# Fitting a nanobody to the loops of an eel chemokine

A binding site built largely from loops poses a chemical problem: its backbone groups need hydrogen-bond partners, while its exposed side chains mix greasy, polar and charged surfaces. Here such a site, loops beside a short helical stretch, belongs to a chemokine interleukin-8-like domain-containing protein from eels (Anguilliformes). The sequence may represent one domain of the protein.

Target: MHNIWKCTMLVILLACGITAQLSKLRRPNKGTISCCQSVSKMPITYGVTGYKQQKANGRCVDAIIFYTEKGEVCSHPEAHWVKKKMNEVPMIP

Starting nanobody: QVQLQESGGGLVQAGGSLRLSCTYSGQTSSIAGLGWFRQAPGKERETVATIDVVAGTTQYADAVKGRFTISRDNAKDTVYLEMNSLKPEDTAVYYCASLRDDNPEYTFSNWGQGTQVTVSS

In silico complex, binder last:
Amino acid sequence: MHNIWKCTMLVILLACGITAQLSKLRRPNKGTISCCQSVSKMPITYGVTGYKQQKANGRCVDAIIFYTEKGEVCSHPEAHWVKKKMNEVPMIP
Amino acid sequence: QVQLQESGGGLVQAGGSLRLSCTYSGQTSSIAGLGWFRQAPGKERETVATIDVVAGTTQYADAVKGRFTISRDNAKDTVYLEMNSLKPEDTAVYYCASLRDDNPEYTFSNWGQGTQVTVSS
């Protein structure tokens, strides 16, 4: 009786509070990794092998995504160096 | 071209606070980053703080972390340096400068005239 009551209250807390917190932590991390939500005009000073375009959609912003030796970089489409780099490396589907 | 003008320097006692302002004008759409730098007598110019104008990320020299804050007001084309817990070692001429979005060497340019900060003990 006493142990069943304590387990029921813990399950309710998990259903209402703790489960909601865990879901929020997982959702933001998984959803935000798939696109550029911010960009920089700062030049890339290391190797670049190609790019793709991202159009604004929901939380994702207009971006040029460069493939670099240090990973993908979210760049501002209107930056002068970005426009030049797009002429120097291929677009990757 | 981008023009920058610093203001807000002066004499302040150790432990005091001061806010520097830098107004930028001209072809401001070419700015990728802004920074505050300082040069004390007989020393080399050093980086104090920088800000990416689009991403908003900041970086600070170790000597000023926790005491200084760089921020920007985009509506006023102004970058600030909030200086707290000032020490005599912070005495220097403070400069702002911009990084252009076409600079392949990642070098700050378009320097202002500088503003003197003097911290007395």

All structures and binding changes here are computed, with none measured in the lab. Residues are numbered sequentially along each chain, without an antibody numbering scheme. Every edit is to the nanobody and is judged against the working design, the best one so far.

## CDR1 and CDR3 at the target's loop and helix

A32L in CDR1 with L99F and N103D in CDR3: predicted to be a far worse binder. Originally, A32 rests against the target's K41 and M42, L99 also meets M42, and N103 grazes P43. The edited nanobody finds no reliable binding position. Two larger side chains may crowd M42, though the new charge at 103 could also contribute.

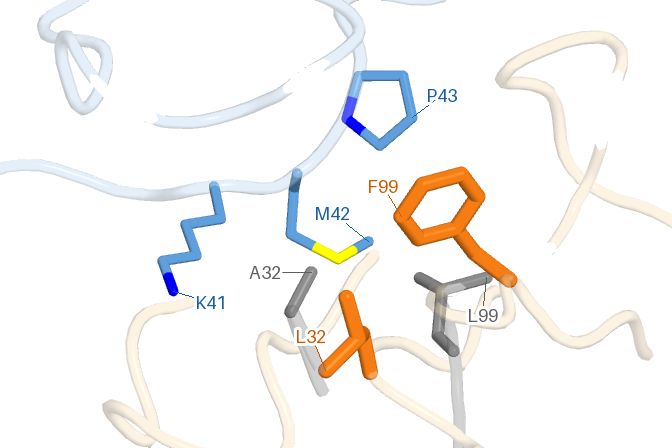
L99F and A32L beside the target's K41, M42 and P43, with old side chains gray, new ones orange and target residues blue. The close-ups each come from a single predicted structure, whose polar contacts are dashed; a bond that most other predictions lack is treated as absent in the text.

The nanobody with S30F should bind more avidly than the working design. Serine at this CDR1 position makes no lasting contact, whereas phenylalanine lies against the target's helical H80. Its broad ring plausibly covers histidine surface that serine cannot reach. S30F is carried forward.

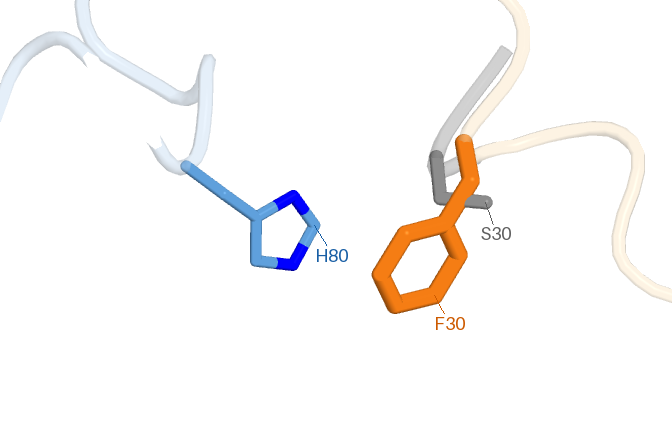
S30F with the target's H80.

## Polar contacts around S40, K41 and H80

Next come S29K, D52S and D101E, one in each CDR, and predicted affinity falls sharply. Beforehand, S29 makes a backbone hydrogen bond with the target's K41, and D52 bonds to its S40. D101 sits against the target's K41, A79 and H80, hydrogen-bonds to H80, and pairs backbone to backbone with W81. With all three changed, no convincing complex forms, and the cause cannot be singled out.

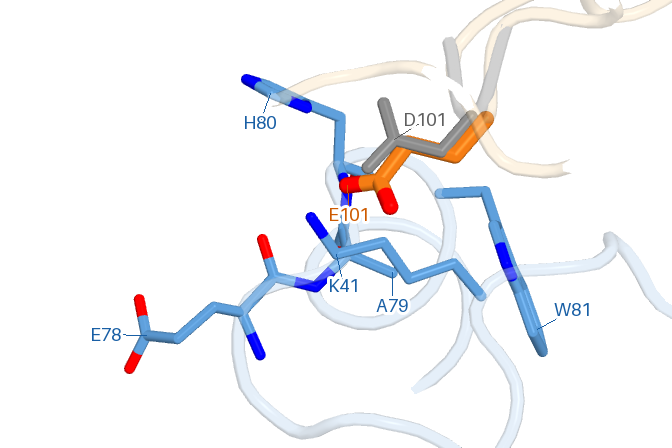
D101E, laid onto the earlier design's pose, with the target's K41, E78, A79, H80 and W81.

D101G alone gives a much weaker predicted binder, with no dependable placement on the target. Glycine removes the carboxylate near the target's K41 and H80 and loosens the backbone that pairs with W81. Either effect could matter, but this single edit shows how much rests on position 101.

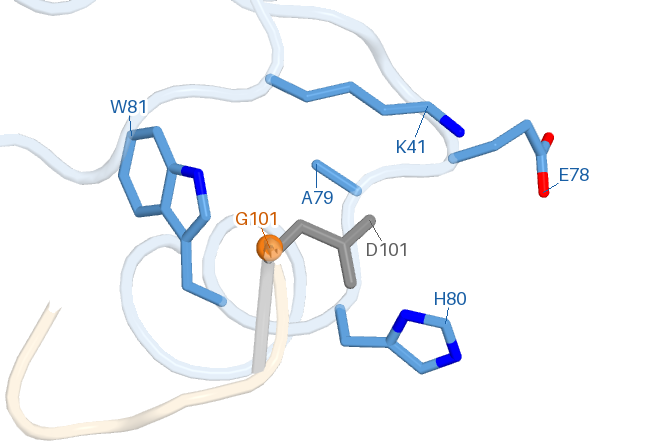
D101G, superimposed on the earlier pose, with the target's K41, E78, A79, H80 and W81.

With D101A and D102N, the nanobody should bind far less avidly. Both aspartates contact the target's H80 before the edits, and no clear arrangement remains afterward. Alanine is less flexible than glycine, so the missing carboxylate becomes the likelier explanation, although D102N removes a second charge.

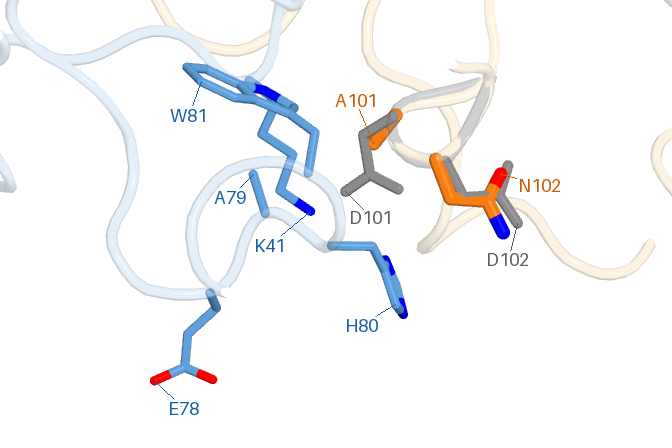
D101A and D102N, laid onto the earlier pose, with the target's K41, E78, A79, H80 and W81.

For F30Y with D101S, predicted affinity is greatly reduced. Both positions normally meet the target's H80, and this design has no settled pose. Serine can hydrogen-bond but lacks aspartate's reach and charge. That may be enough to explain the loss, leaving tyrosine's effect unknown.

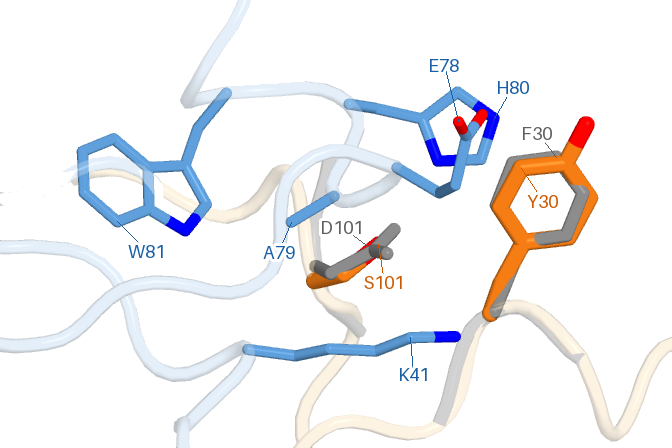
D101S and F30Y, placed on the earlier pose, with the target's K41, E78, A79, H80 and W81.

## CDR2 and its neighbors along V39 to H80

F30L with V54Y: a worse binder by prediction. L30 only brushes the target's H80, where phenylalanine lay against it. In CDR2, V54 contacts the target's V39, K41 and H76, but tyrosine keeps only H76. The nanobody's D52 gains contact with the target's M42, apparently too little compensation. Both edits give up packing, so either may be responsible.

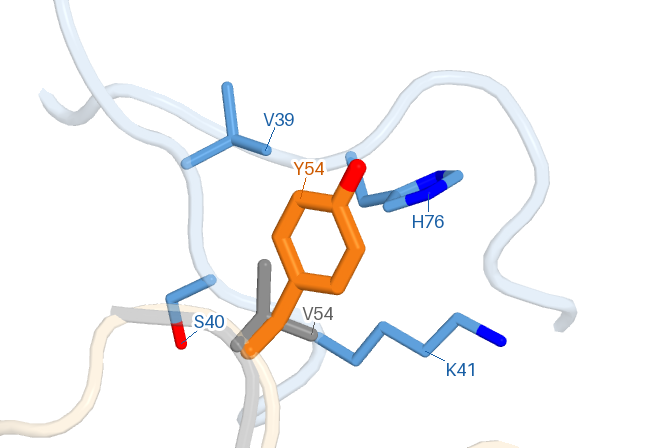
V54Y with the target's V39, S40, K41 and H76.

The design with F30Y, D52E and D101Y is expected to bind much less avidly. It yields no trustworthy complex in place of the one where F30 covers the target's H80, D52 bonds to S40 and D101 joins the helix. Glutamate lengthens one acidic side chain and a bulky neutral ring replaces the other, probably upsetting closely spaced hydrogen bonds.

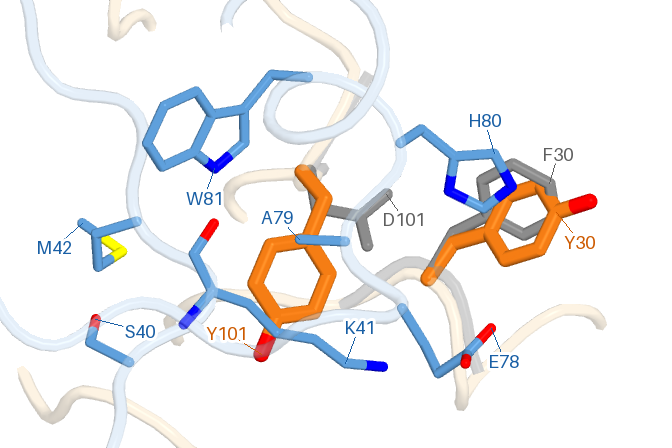
D101Y and F30Y, laid onto the earlier pose, with the target's S40, K41, M42, E78, A79, H80 and W81.

## The flanks of the loop from V39 to T45

S29Y and Y106G come next, and predicted affinity improves. Y29 keeps the backbone hydrogen bond to the target's K41 and adds contact with H80. In CDR3, Y106 had pressed against the target's M42, P43 and T45, while glycine just skims L22, P43 and T45. The gain could come from the added ring, or from relief of an awkward fit at 106. Both edits enter the working design.

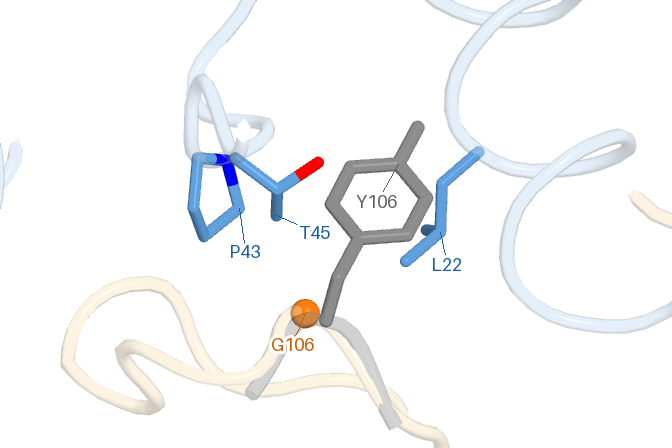
Y106G, with the old binder laid onto the new pose, beside the target's L22, P43 and T45.

R100S in CDR3: essentially no change in predicted binding. Arginine and serine each only graze the target's P43, suggesting that the long, positive side chain contributes little. The pose shifts, and the nanobody's Q59, L99 and D101 lose packing against the target's K24, L22 and K41, respectively, at no evident cost. The working design keeps R100.

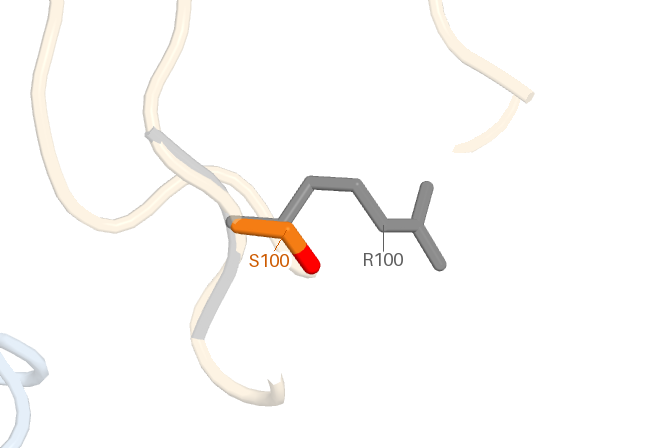
R100S, with no target residue close enough to be drawn.

The nanobody with Y29S, V54S and G56R should bind more avidly. Restored S29 gives up the target's H80 and the hydrogen bond to K41. S54 lightly touches the target's V39, S40, K41 and H76, replacing valine's firmer packing, and position 56 has no stable contact as either glycine or arginine.

The pose shifts, bringing the nanobody's D52 against the target's S40, while its Q59, L99 and D102 lose contact with K24, L22 and H80, respectively. These contacts do not readily explain the gain, although a smaller residue at 54 might let CDR2 settle differently. All three edits are carried forward.

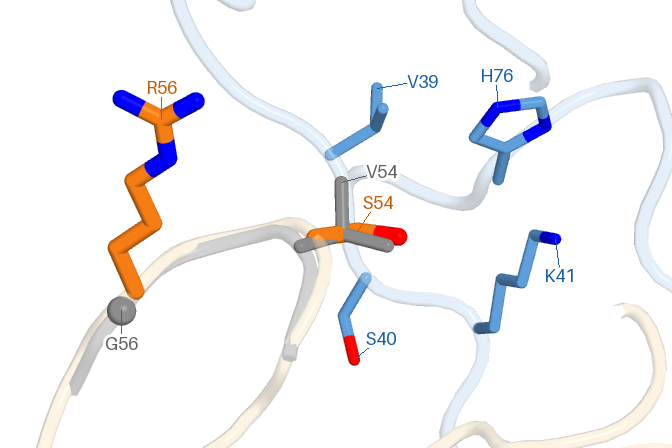
V54S and G56R with the target's V39, S40, K41 and H76.

G106Y returns tyrosine to CDR3, and predicted affinity drops steeply. Glycine only skims the target's P43 and T45, while tyrosine again packs against both and M42. More contact can therefore accompany a poorer prediction. The ring may hinder the fit of the whole loop, or glycine may allow a useful backbone shape.

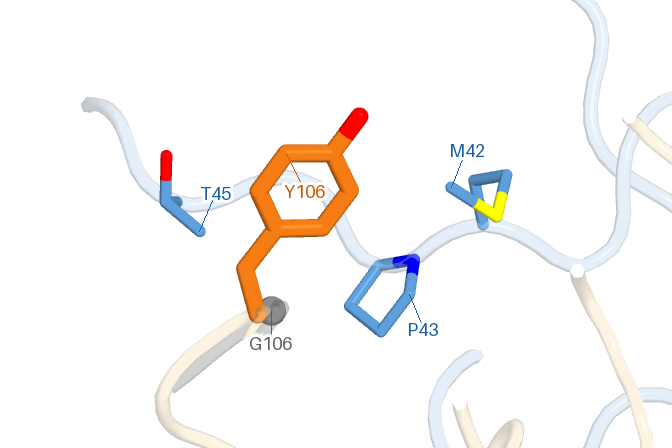
G106Y with the target's M42, P43 and T45.

## CDR2 and CDR3 across the site

D52T with D101N: a far poorer predicted binder, with no well-defined pose. D52 had packed against and bonded to the target's S40, and D101 had hydrogen-bonded to both the side chain and backbone of its H80. Asparagine nearly matches aspartate in shape, hinting that charge matters, but the edit at 52 prevents a clean conclusion.

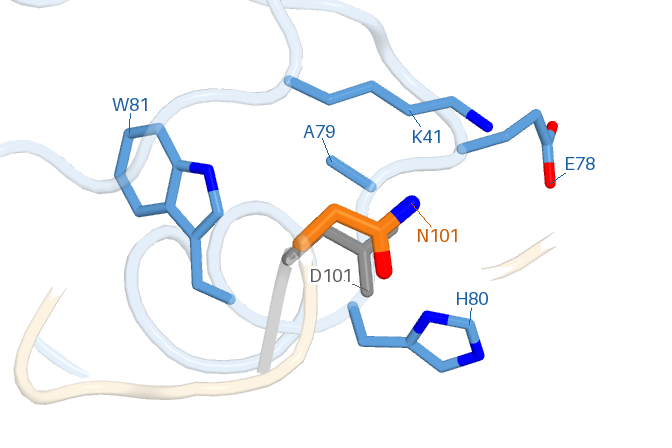
D101N, superimposed on the earlier pose, with the target's K41, E78, A79, H80 and W81.

With S54F and N103F, the nanobody is expected to bind less avidly. F54 packs against the target's K41 and H76, which serine only touched, while position 103 still just grazes P43. The nanobody's D52 loses its packing on the target's S40. The ring at 54 may hold CDR2 away from the loop, though F103 could share the blame.

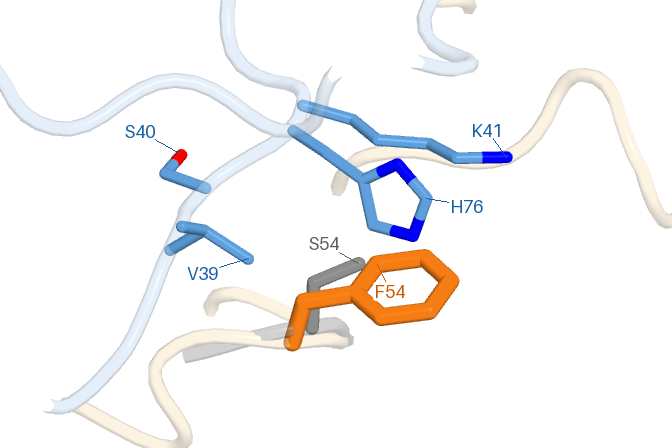
S54F with the target's V39, S40, K41 and H76.

For D101P with G106K, predicted affinity is much lower, and no credible complex emerges. Proline lacks both the carboxylate and the backbone NH of D101, which could disrupt bonding to the target's H80 and W81. Lysine also adds bulk and charge where glycine lightly met the target's P43 and T45.

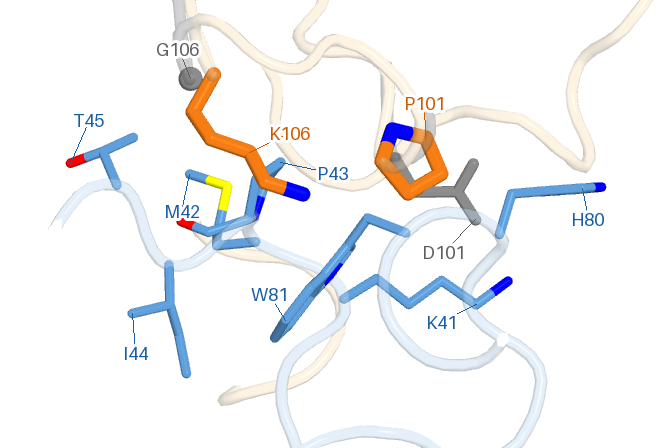
D101P and G106K, laid onto the earlier pose, with the target's K41, M42, P43, I44, T45, H80 and W81.

G33K in CDR1 with R100V: predicted to be a much worse binder. G33 and R100 only brush the target's M42 and P43, respectively, yet the edited design cannot be placed with confidence. Since position 100 tolerates serine, lysine crowding M42 is the likelier cause, although branched valine may behave differently.

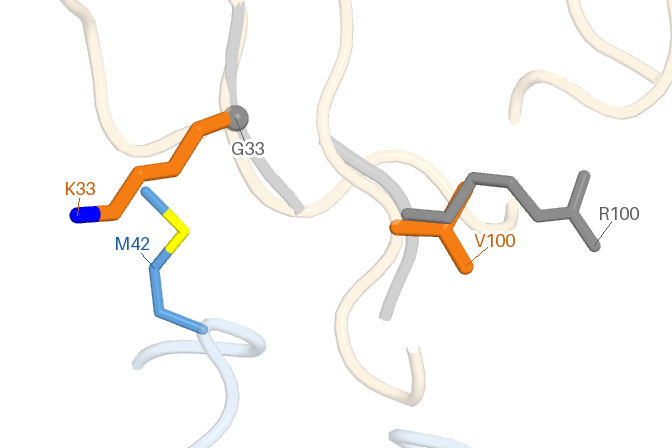
R100V and G33K, placed on the earlier pose, with the target's M42.

The nanobody with D101E alone should bind far less avidly. Glutamate retains packing on the target's K41, A79 and H80 and both hydrogen bonds to H80, but the backbone pairing with W81 disappears. A new bond from the nanobody's S54 to the backbone of the target's V39 does not make up for it. Charge alone is evidently insufficient, and the extra methylene probably displaces the CDR3 backbone.

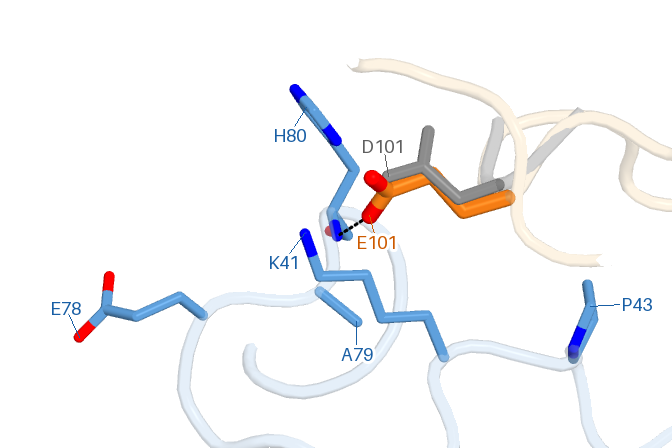
D101E, with the old binder laid onto the new pose, beside the target's K41, P43, E78, A79 and H80.

With G106L, predicted affinity declines. Leucine packs against the target's P43 and T45, which glycine only skims, but the nanobody's D52 and L99 lose packing on S40 and P43, respectively. As with tyrosine, filling this space seems to compromise the overall fit.

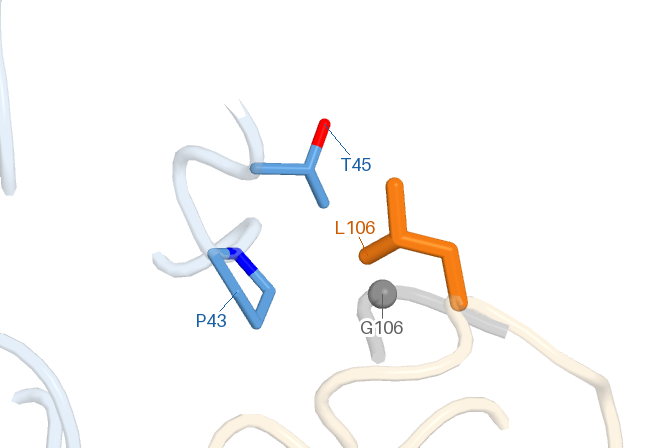
G106L with the target's P43 and T45.

A32W with S54W: a far weaker binder by prediction. A32 fits against the target's K41 and M42, and S54 lightly borders V39 to K41 and H76. With tryptophan at both positions, no reliable pose remains, plausibly because the rings leave too little room for the target's loop.

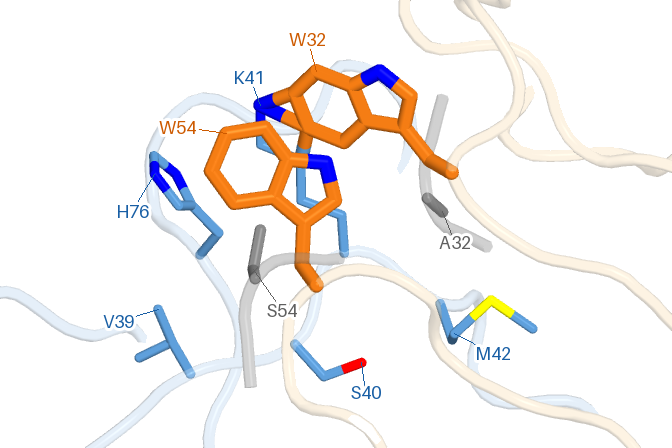
A32W and S54W with the target's V39, S40, K41, M42 and H76.

## What this target wants from a binder

The best design carries S30F, V54S, G56R and Y106G, with position 29 back at serine. Its interface is confidently modelled, and it is predicted to bind far better than the starting nanobody.

Final nanobody: QVQLQESGGGLVQAGGSLRLSCTYSGQTSFIAGLGWFRQAPGKERETVATIDVSARTTQYADAVKGRFTISRDNAKDTVYLEMNSLKPEDTAVYYCASLRDDNPEGTFSNWGQGTQVTVSS

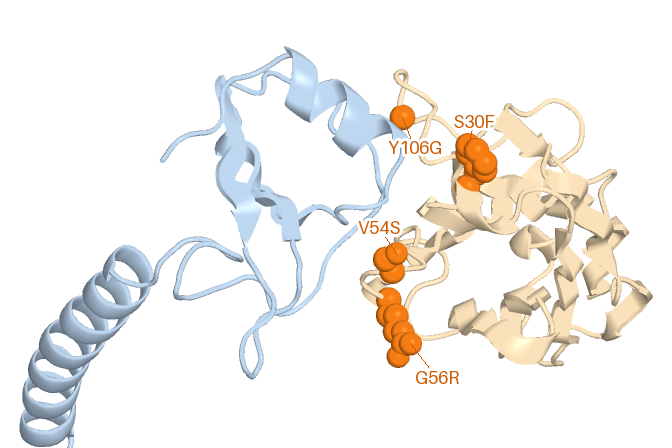
The whole final complex, target pale blue and nanobody pale orange, with side chains that differ from the start as orange spheres.

The predictions favor aspartate at nanobody position 101 most clearly. It appears to supply both the charge and the length needed to meet the target's K41, A79 and H80 while pairing its backbone with W81. Phenylalanine at 30 adds a favorable ring against the target's H80.

Along the target's loop, the nanobody's A32 meets K41 and M42, L99 meets M42 and P43, D52 bonds to S40, and A55 pairs backbones with V39. None of these is edited alone, so keeping them small at 32, aliphatic at 99 and acidic at 52 is a cautious choice.

Around those contacts, the predictions favor leaving room: glycine at 106 and, less certainly, small residues at 33 and 54. They argue against replacing D101, even with glutamate, and against adding bulk beside the target's loop merely to gain contact.